# Nanobody substitutions against a Lokiarchaeota PepSY domain-containing protein

The target was a PepSY domain-containing protein from Candidatus Lokiarchaeota, possibly a single domain of it. Its site combined a helical region, a set of strands and their adjoining loops, with both hydrophobic and acidic side chains.

Target sequence: MNESLNSLFSRWNELNAQIAQDLGSFDFESIKKIRKEQKQIENSIYDEVLLKAPQDIKQILPEECGEMEMGYEMSKNKFYFVMEAPDQDEEGPMILDAITIDSSGNVELIKDFEPPE

Starting nanobody (VHH): DVQLVESGGGSVQAGGSLRLSCAASGKTYRINAMGWFRQAPGKEREGVAAGKRVFGDTYYADSVKGRFTVSLDNAENTVYLQMNSLKPEDTALYYCAARHPLGSVVLSESEYDYWGQGTQVTVSS

Predicted starting complex, target first:
């Protein structure tokens, strides 16, 4: 990895804002290009998650982040990977788990993650 | 599966306001985004506004920014569209749409799995 987590978070957030802007103008070709770069950043951050996660968390992590929803919380400088909790009843409420990484590389798992209102 | 029912359409004069509602029923607990699309006569259906559940992100077409507000009631699986400062060019059949998968961008109709029947909005000059 050639960049700090701080730099990756900031770039991800910049690209996320640009995607929202280009969606407003229906510039889907631009979005496709931006999303490609954003995906590379997501993978780089997730590689750090896999590298730095405590063993008990690492054992349950997917090998790839592809189906997760990502978010960045600037005030706490934390990046989020949100996924459906494993082995849940498809007929019941959706249960979400979140994996977080801060700029220092501290990885946490939040079970039964409550999305912000 | 999921069923979507729009309401709140109608006729108003330019400058007026309407509030659309869309109630989801069925396997609603698996919906991760809801949005509004519209189709004017002779035009392609276009995205208007959408909201994601997890981080609450909202997205708007440039033509409606500052005038329309989308909001998602996660507990009731209902999406609203508050439409202010309405213009004749806002006249269209408005569709509610819902998406199950997490992630991805949300103003393209190809990203949505479930669709309502539409509610008519007519803005007279």
């Amino acid at each position: 990895m050639n960049e700090s987590l701080n730099s990756l978070f900031s770039r991800w957030n910049e690209l996320n804002a640009q995607i929202a802007q280009d969606l407003g103008s229906f510039d889907f070709e631009s979005i496709k290009k931006i999303r490609k770069e954003q995906k590379q950043i997501e993978n780089s951050i997730y590689d750090e998650v896999l590298l730095k996660a405590p063993q008990d968390i690492k054992q349950i992590l997917p090998e790839e982040c592809g189906e997760m929803e990502m978010g960045y919380e600037m005030s706490k400088n934390k990046f989020y990977f949100v996924m459906e909790a494993p082995d849940q009843d498809e007929e019941g409420p959706m249960i979400l788990d979140a994996i977080t990484i801060d700029s220092s590389g501290n990885v946490e798992l939040i079970k039964d993650f409550e999305p912000p209102e | 599966d999921v069923q979507l029912v729009e309401s709140g359409g109608g006729s108003v004069q330019a400058g007026g306001s309407l509030r659309l509602s869309c109630a989801a029923s069925g396997k609603t607990y698996r919906i991760n985004a809801m949005g509004w699309f519209r189709q004017a006569p002779g035009k392609e259906r276009e995205g208007v506004a959408a909201g994601k559940r997890v981080f609450g992100d909202t997205y708007y077409a440039d033509s409606v920014k500052g005038r329309f507000t989308v909001s998602l009631d996660n507990a009731e699986n209902t999406v609203y569209l508050q439409m202010n400062s309405l213009k004749p060019e806002d006249t269209a059949l408005y569709y509610c749409a819902a998406r199950h998968p997490l992630g991805s961008v949300v103003l393209s109709e190809s990203e949505y799995d479930y669709w309502g029947q539409g509610t008519q909005v007519t803005v007279s000059s």

Residues are numbered sequentially along each chain, without an antibody numbering scheme. All structures and binding changes here were computed, and none was measured. Each trial altered the nanobody and was compared with the parent, the best design up to that point.

## Trial 1: K52→N

K52→N, in CDR2, was predicted to bind far more weakly. The lysine had formed a salt bridge with target E69, which the shorter, neutral asparagine cannot make. The variant could not be placed reliably, so it was unclear whether charge, reach or something else mattered. The starting design remained the parent.

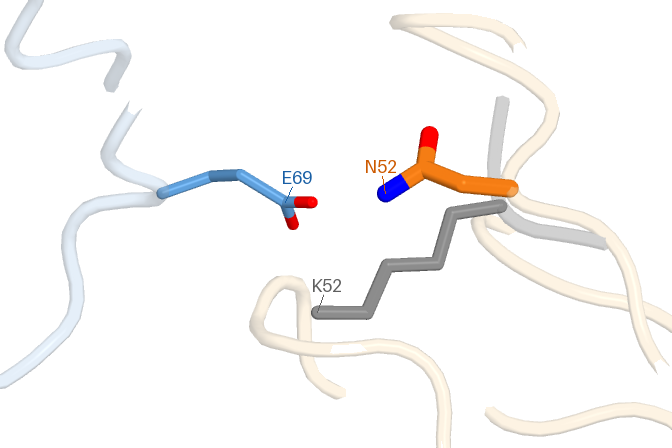
K52→N near target E69, overlaid on the parent's pose, with the old side chain in gray, the new one in orange and target residues in blue. Dashes in these pictures mark polar contacts in a single prediction; the discussion ignores those that don't recur across predictions.

## Trial 2: F55→I

With F55→I, also in CDR2, predicted binding was sharply reduced. The phenylalanine had lain against target E69, M70, G71, Y80 and V82, while the variant had no dependable pose. A flat ring probably covered this patch in a way that branched isoleucine could not. F55 was retained.

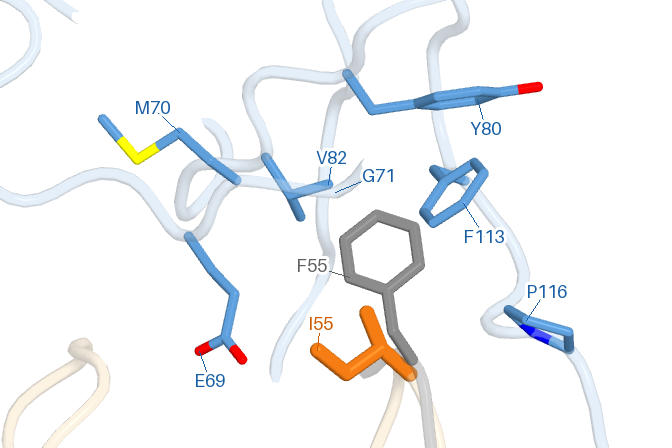
F55→I overlaid on the parent's pose, near target E69, M70, G71, Y80 and V82.

## Trial 3: F55→L/G103→S/V106→L

F55→L/G103→S/V106→L was expected to hurt binding badly. In the parent's CDR3, the G103 backbone had hydrogen-bonded to target E69, and V106 had only grazed target L23. No clear binding arrangement emerged, and the set was dropped. Losing the ring at 55 again was a plausible cause, but could not be separated from the CDR3 substitutions.

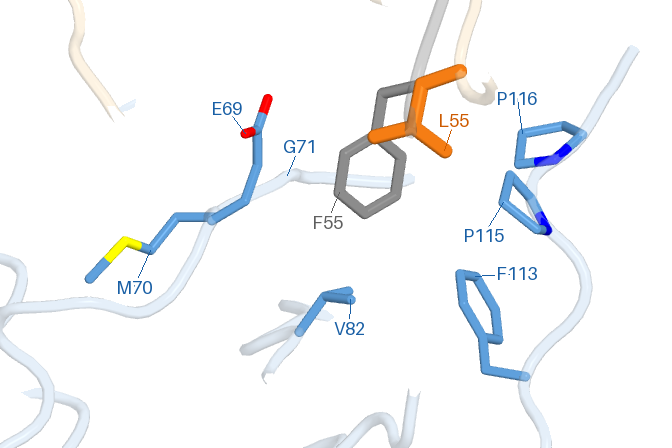
F55→L overlaid on the parent's pose, near target E69, M70, G71, V82 and F113.

## Trial 4: Y29→S

Y29→S, in CDR1, was predicted to bind more tightly. The tyrosine had rested on target E91, G92 and P93 and hydrogen-bonded to the E91 backbone. Serine instead sat against target E90 and bonded to its backbone. Binder K27 gained a salt bridge with E90, binder V54 reached target L96, and binder L102 exchanged target M83 for M68.

The smaller polar side chain may have let CDR1 settle more closely against this acidic loop. The variant became the parent.

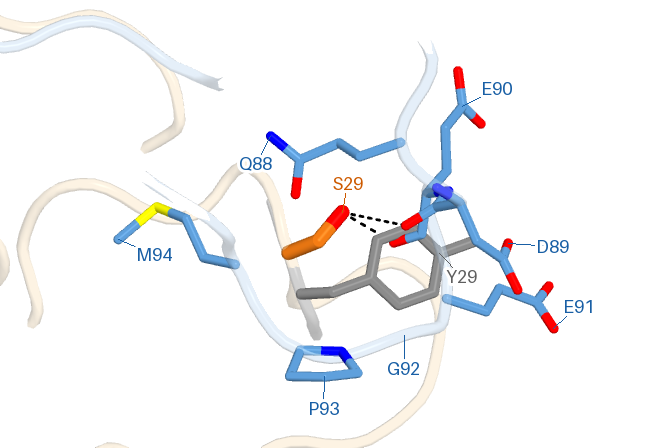
Y29→S beside target residues Q88 to M94, with the earlier binder overlaid on the new pose.

## Trial 5: N32→Y/L102→N

Predicted binding improved with N32→Y/L102→N. In CDR1, N32 had only brushed target M94, whereas tyrosine lay against M94 and E84 and hydrogen-bonded to E84. In CDR3, L102 had leaned on target M68 and E69, and asparagine added hydrogen bonds to E69 and the M68 backbone.

Both substitutions put hydrogen-bond donors beside acidic groups, which plausibly suited this surface, though their separate shares were unknown. Binder T28 also gained a backbone-to-backbone hydrogen bond with target E90. The salt bridge from binder K52 to E69 disappeared, so a better design did not require it. Both substitutions were carried forward.

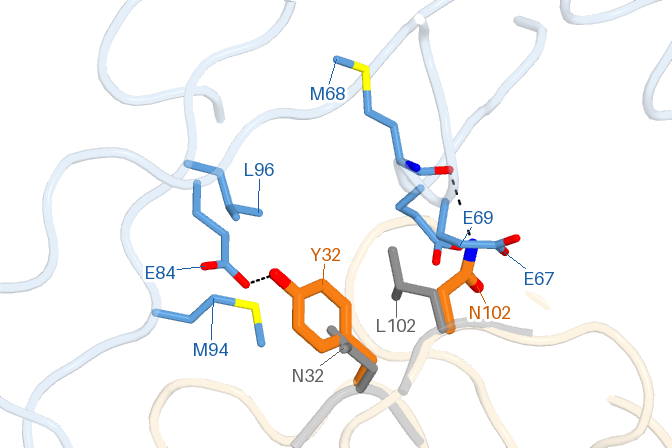
N32→Y/L102→N with target E67, M68, E69, E84, M94 and L96.

## Trial 6: G26→N/K27→G/S29→A

The CDR1 combination G26→N/K27→G/S29→A was predicted to bind much more weakly. G26 had been marginal at the interface, but K27 had paired with target E90 and S29 had hydrogen-bonded to its backbone. Neither N26 nor G27 held a lasting contact, A29 only skimmed target E84, Q88 and M94, and the bond from binder T28 to E90 was lost.

Removing the charge and hydroxyl together probably released the acidic loop. The parent was unchanged.

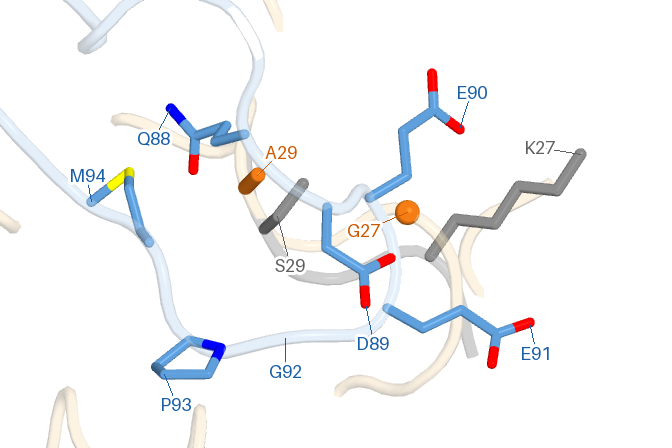
K27→G and S29→A beside the target stretch from Q88 to M94.

## Trial 7: K52→R

K52→R brought a large reduction in predicted binding. The lysine now made little contact with target E69, while arginine formed a salt bridge with it and hydrogen-bonded to the target M70 backbone. However, binder K27 and T28 lost their hold on target E90. That loss in CDR1 may have outweighed the local gain, and K52 stayed.

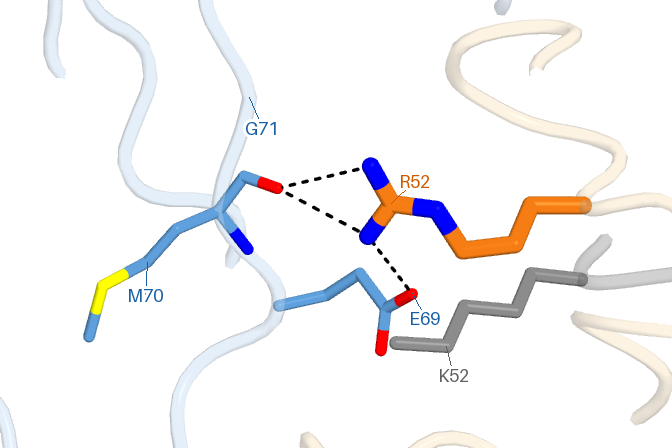
K52→R with target E69, M70 and G71.

## Trial 8: Y32→F/L107→I

Y32→F/L107→I was expected to hurt considerably. Without the hydroxyl, F32 lost the hydrogen bond to target E84 and lay against E69, M94 and L96. In CDR3, L107 had touched both target L23 and F26, but isoleucine kept only L23. Binder S104 and V105 also lost contact with target I19 and F28, respectively.

Looser CDR3 packing, the missing hydroxyl or both could have been responsible. Neither substitution was kept.

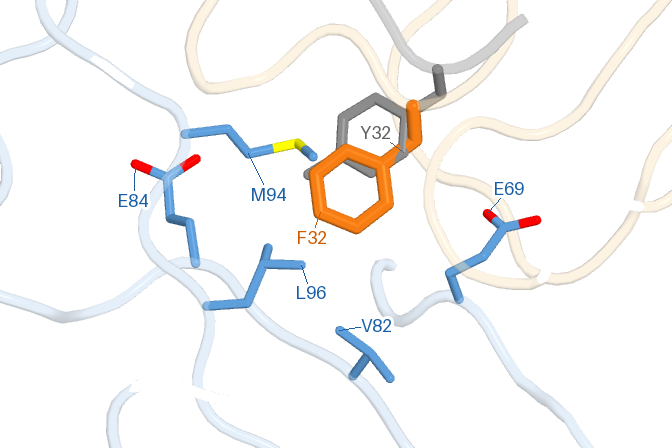
Y32→F with target E69, V82, E84, M94 and L96.

## Trial 9: K52→R/V105→L

For K52→R/V105→L, predicted binding fell steeply. V105, in CDR3, had rested on target F28, and the variant's placement was too uncertain to read new contacts. Since K52→R alone had already been very unfavorable on this parent, the result said little about leucine at 105. The pair was discarded.

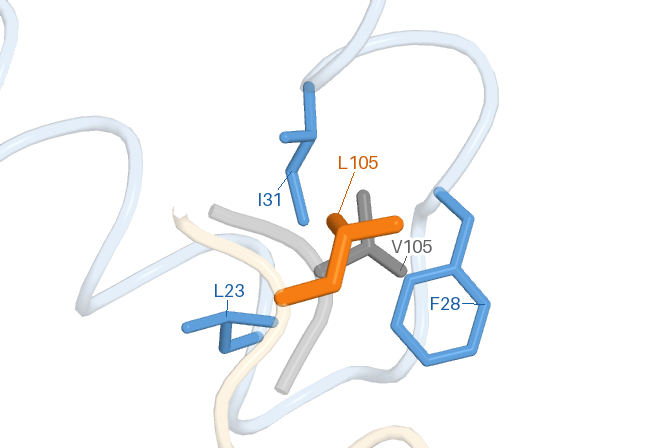
V105→L near target L23, F28 and I31.

## Trial 10: S108→L

S108→L, in CDR3, left predicted binding about the same. Leucine lay against target F28 as serine had, so the extra hydrophobic bulk found no new partner. Elsewhere, binder Y32 touched target E69 and lost its hydrogen bond to E84, suggesting that this bond was not indispensable. The parent kept S108.

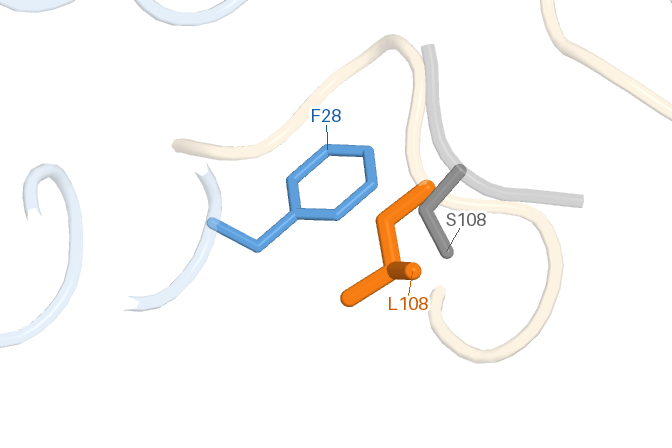
S108→L beside target F28.

## Trial 11: V105→R

The V105→R variant was predicted to bind far more weakly. Valine's contact with target F28 gave way to an unresolved pose. A long, charged side chain was probably a poor match for the hydrophobic patch of target L23, F28 and I31. The substitution was not adopted.

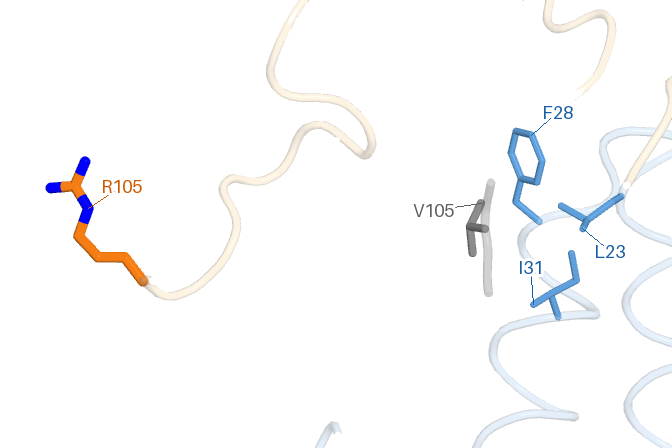
V105→R overlaid on the parent's pose, near target L23, F28 and I31.

## Trial 12: L107→M

Predicted binding was greatly reduced by L107→M. Like isoleucine before it, methionine reached target L23 but lost F26. Hydrophobicity alone therefore seemed insufficient, and leucine's forked tip may have been what let it span both residues. L107 remained.

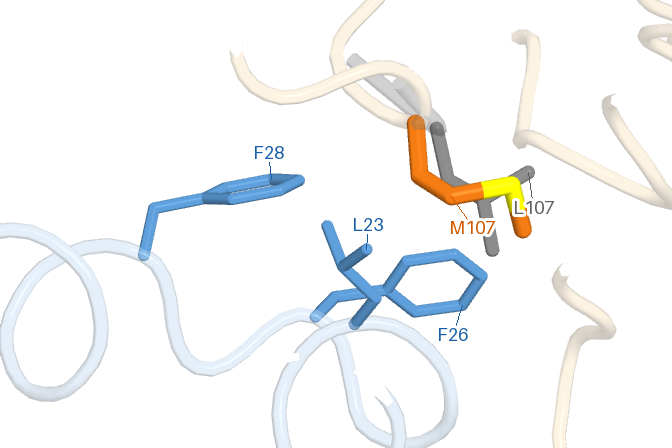
L107→M with target L23, F26 and F28.

## Trial 13: G103→S/S104→V/V105→L

G103→S/S104→V/V105→L was expected to help binding. Position 103 had no persistent target contact as either glycine or serine. V104 kept the serine's partners, target I19 and R35, but offered them a nonpolar surface. L105 retained target F28 and extended to target I31.

Fuller hydrophobic packing of CDR3 against the helical region was a likely explanation, although no substitution was isolated. All three entered the new parent, including two that had appeared in unfavorable combinations.

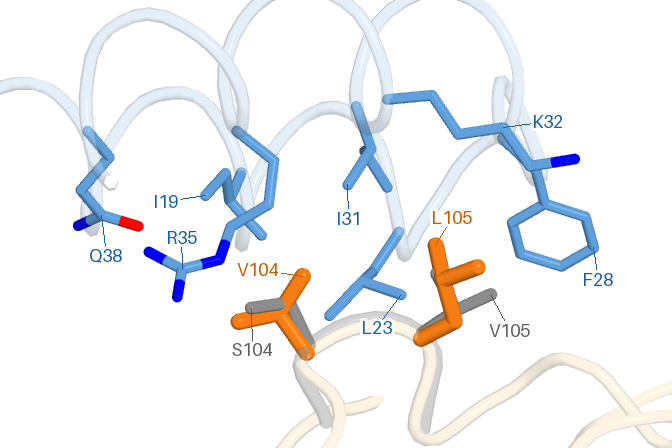
S104→V and V105→L with target I19, L23, F28, I31, K32 and R35.

## Trial 14: I31→L/L107→S/S108→K

I31→L/L107→S/S108→K was predicted to weaken binding greatly. Binder position 31, in CDR1, lost its faint contact with target M94. S107 touched target L23 but not F26, and K108 stayed on target F28 while bringing its positive charge near target K32. Reduced packing and charge repulsion could both have contributed, and the set was rejected.

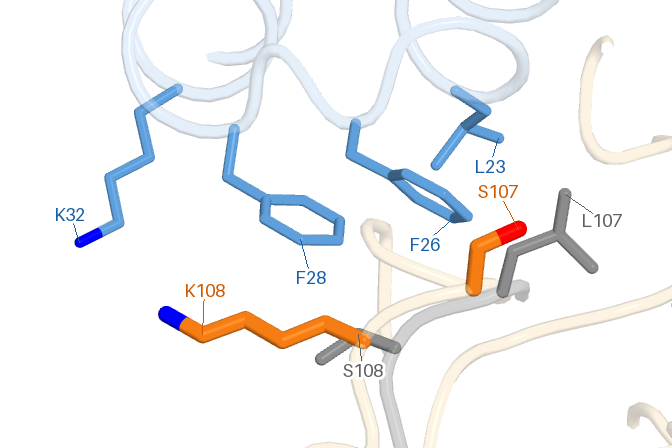
L107→S and S108→K with target L23, F26, F28 and K32.

## Trial 15: S29→A/L107→V

With S29→A/L107→V, much weaker binding was predicted. In the parent, S29 had hydrogen-bonded to the backbone of target D89 and E90, and L107 had spanned target L23 and F26. The variant could not be positioned with confidence. Alanine lacks the hydroxyl and valine is shorter than leucine, so either end of the interface may have suffered. The parent stood.

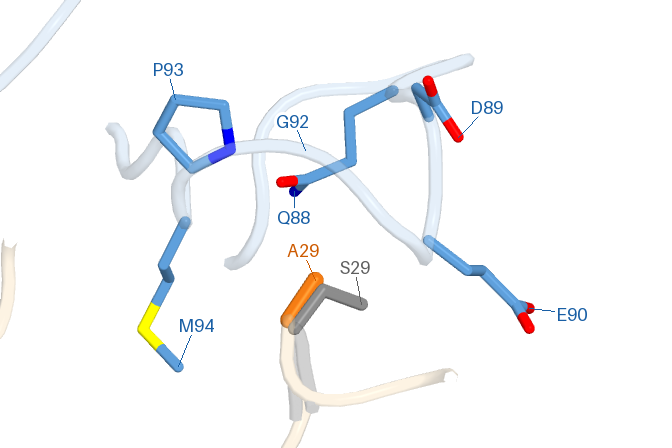
S29→A near target Q88, D89, E90, G92, P93 and M94.

## Trial 16: R30→D/V104→M/L107→Y

R30→D/V104→M/L107→Y was expected to hurt severely. R30, in CDR1, had formed a salt bridge with target E84, so aspartate would set like charges together. The other substitutions enlarged side chains that had fitted against target I19 and R35, and against L23 and F26. With no trustworthy pose, repulsion and crowding remained conjectures. None was carried forward.

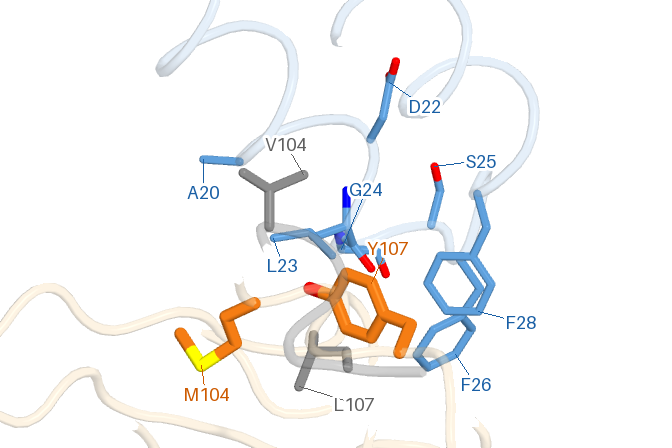
V104→M and L107→Y overlaid on the parent's pose, with target A20, L23, F26 and F28.

## Trial 17: K52→R/S108→L/E109→P

Predicted binding was essentially unchanged by K52→R/S108→L/E109→P. R52 again formed a salt bridge with target E69, L108 lay on target F28, and CDR3 position 109 stayed clear of the target. Binder framework residue E46 gained contact with target F26.

This time CDR1 kept its hold on target E90, though the contacts did not show why arginine was tolerated here. The parent was retained.

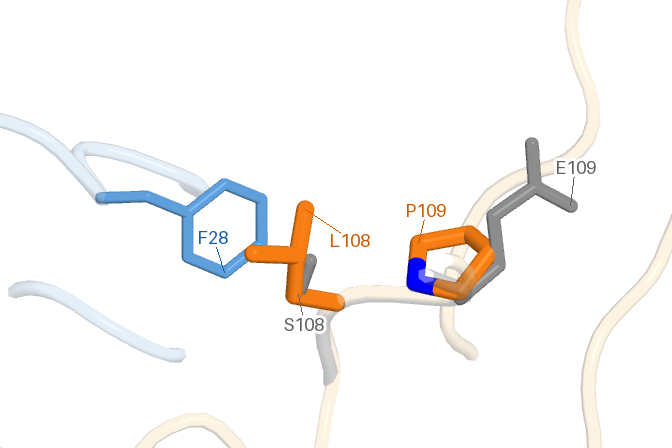
S108→L and E109→P, with target F28.

## The resulting design

The best design came from trial 13 and carried Y29→S/N32→Y/L102→N/G103→S/S104→V/V105→L. It was predicted to bind far more tightly than the starting nanobody, with a confidently modelled interface.

Final sequence: DVQLVESGGGSVQAGGSLRLSCAASGKTSRIYAMGWFRQAPGKEREGVAAGKRVFGDTYYADSVKGRFTVSLDNAENTVYLQMNSLKPEDTALYYCAARHPNSVLVLSESEYDYWGQGTQVTVSS

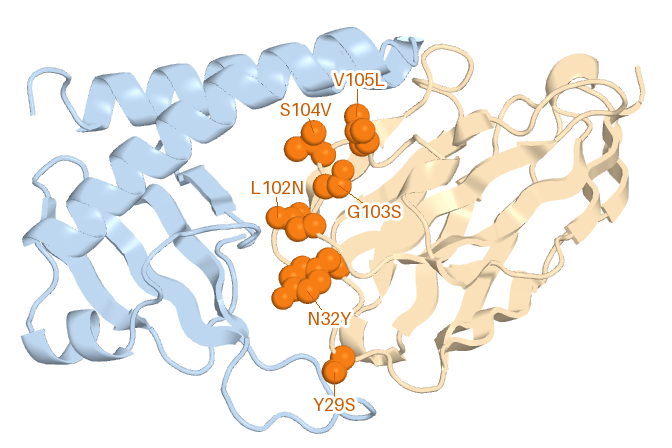
The final complex, with the target in pale blue, the binder in pale orange and side chains that differ from the start as orange spheres.

## What the predictions favored

On the target's acidic side, the predictions favored positive charges and hydrogen-bond donors. Binder K27, T28 and a small serine at 29 held the loop at target D89 and E90. Binder R30 and Y32 met target E84, and N102 bonded to target E69 and the preceding backbone. Several of these residues were only changed in combination, so their individual importance was uncertain.

Across the strands, they favored the aromatic ring of binder F55 over target M70, G71, Y80 and V82, with V54 alongside. On the helical side, they favored well-fitted aliphatic side chains: binder V104 against target I19 and R35, L105 against F28 and I31, and especially L107 across L23 and F26. Binder Y59, A61 and D62 also contacted this region throughout target residues A20 to F26. Position 108 accepted serine or leucine.

The predictions argued against replacing binder F55 or L107, even conservatively, loosening CDR1 from target E90, or putting arginine at 105. Like charges near target E84 or K32 were also suspect, on less direct evidence. Lysine was the safest residue at 52, where restoring a salt bridge to target E69 never improved predicted binding.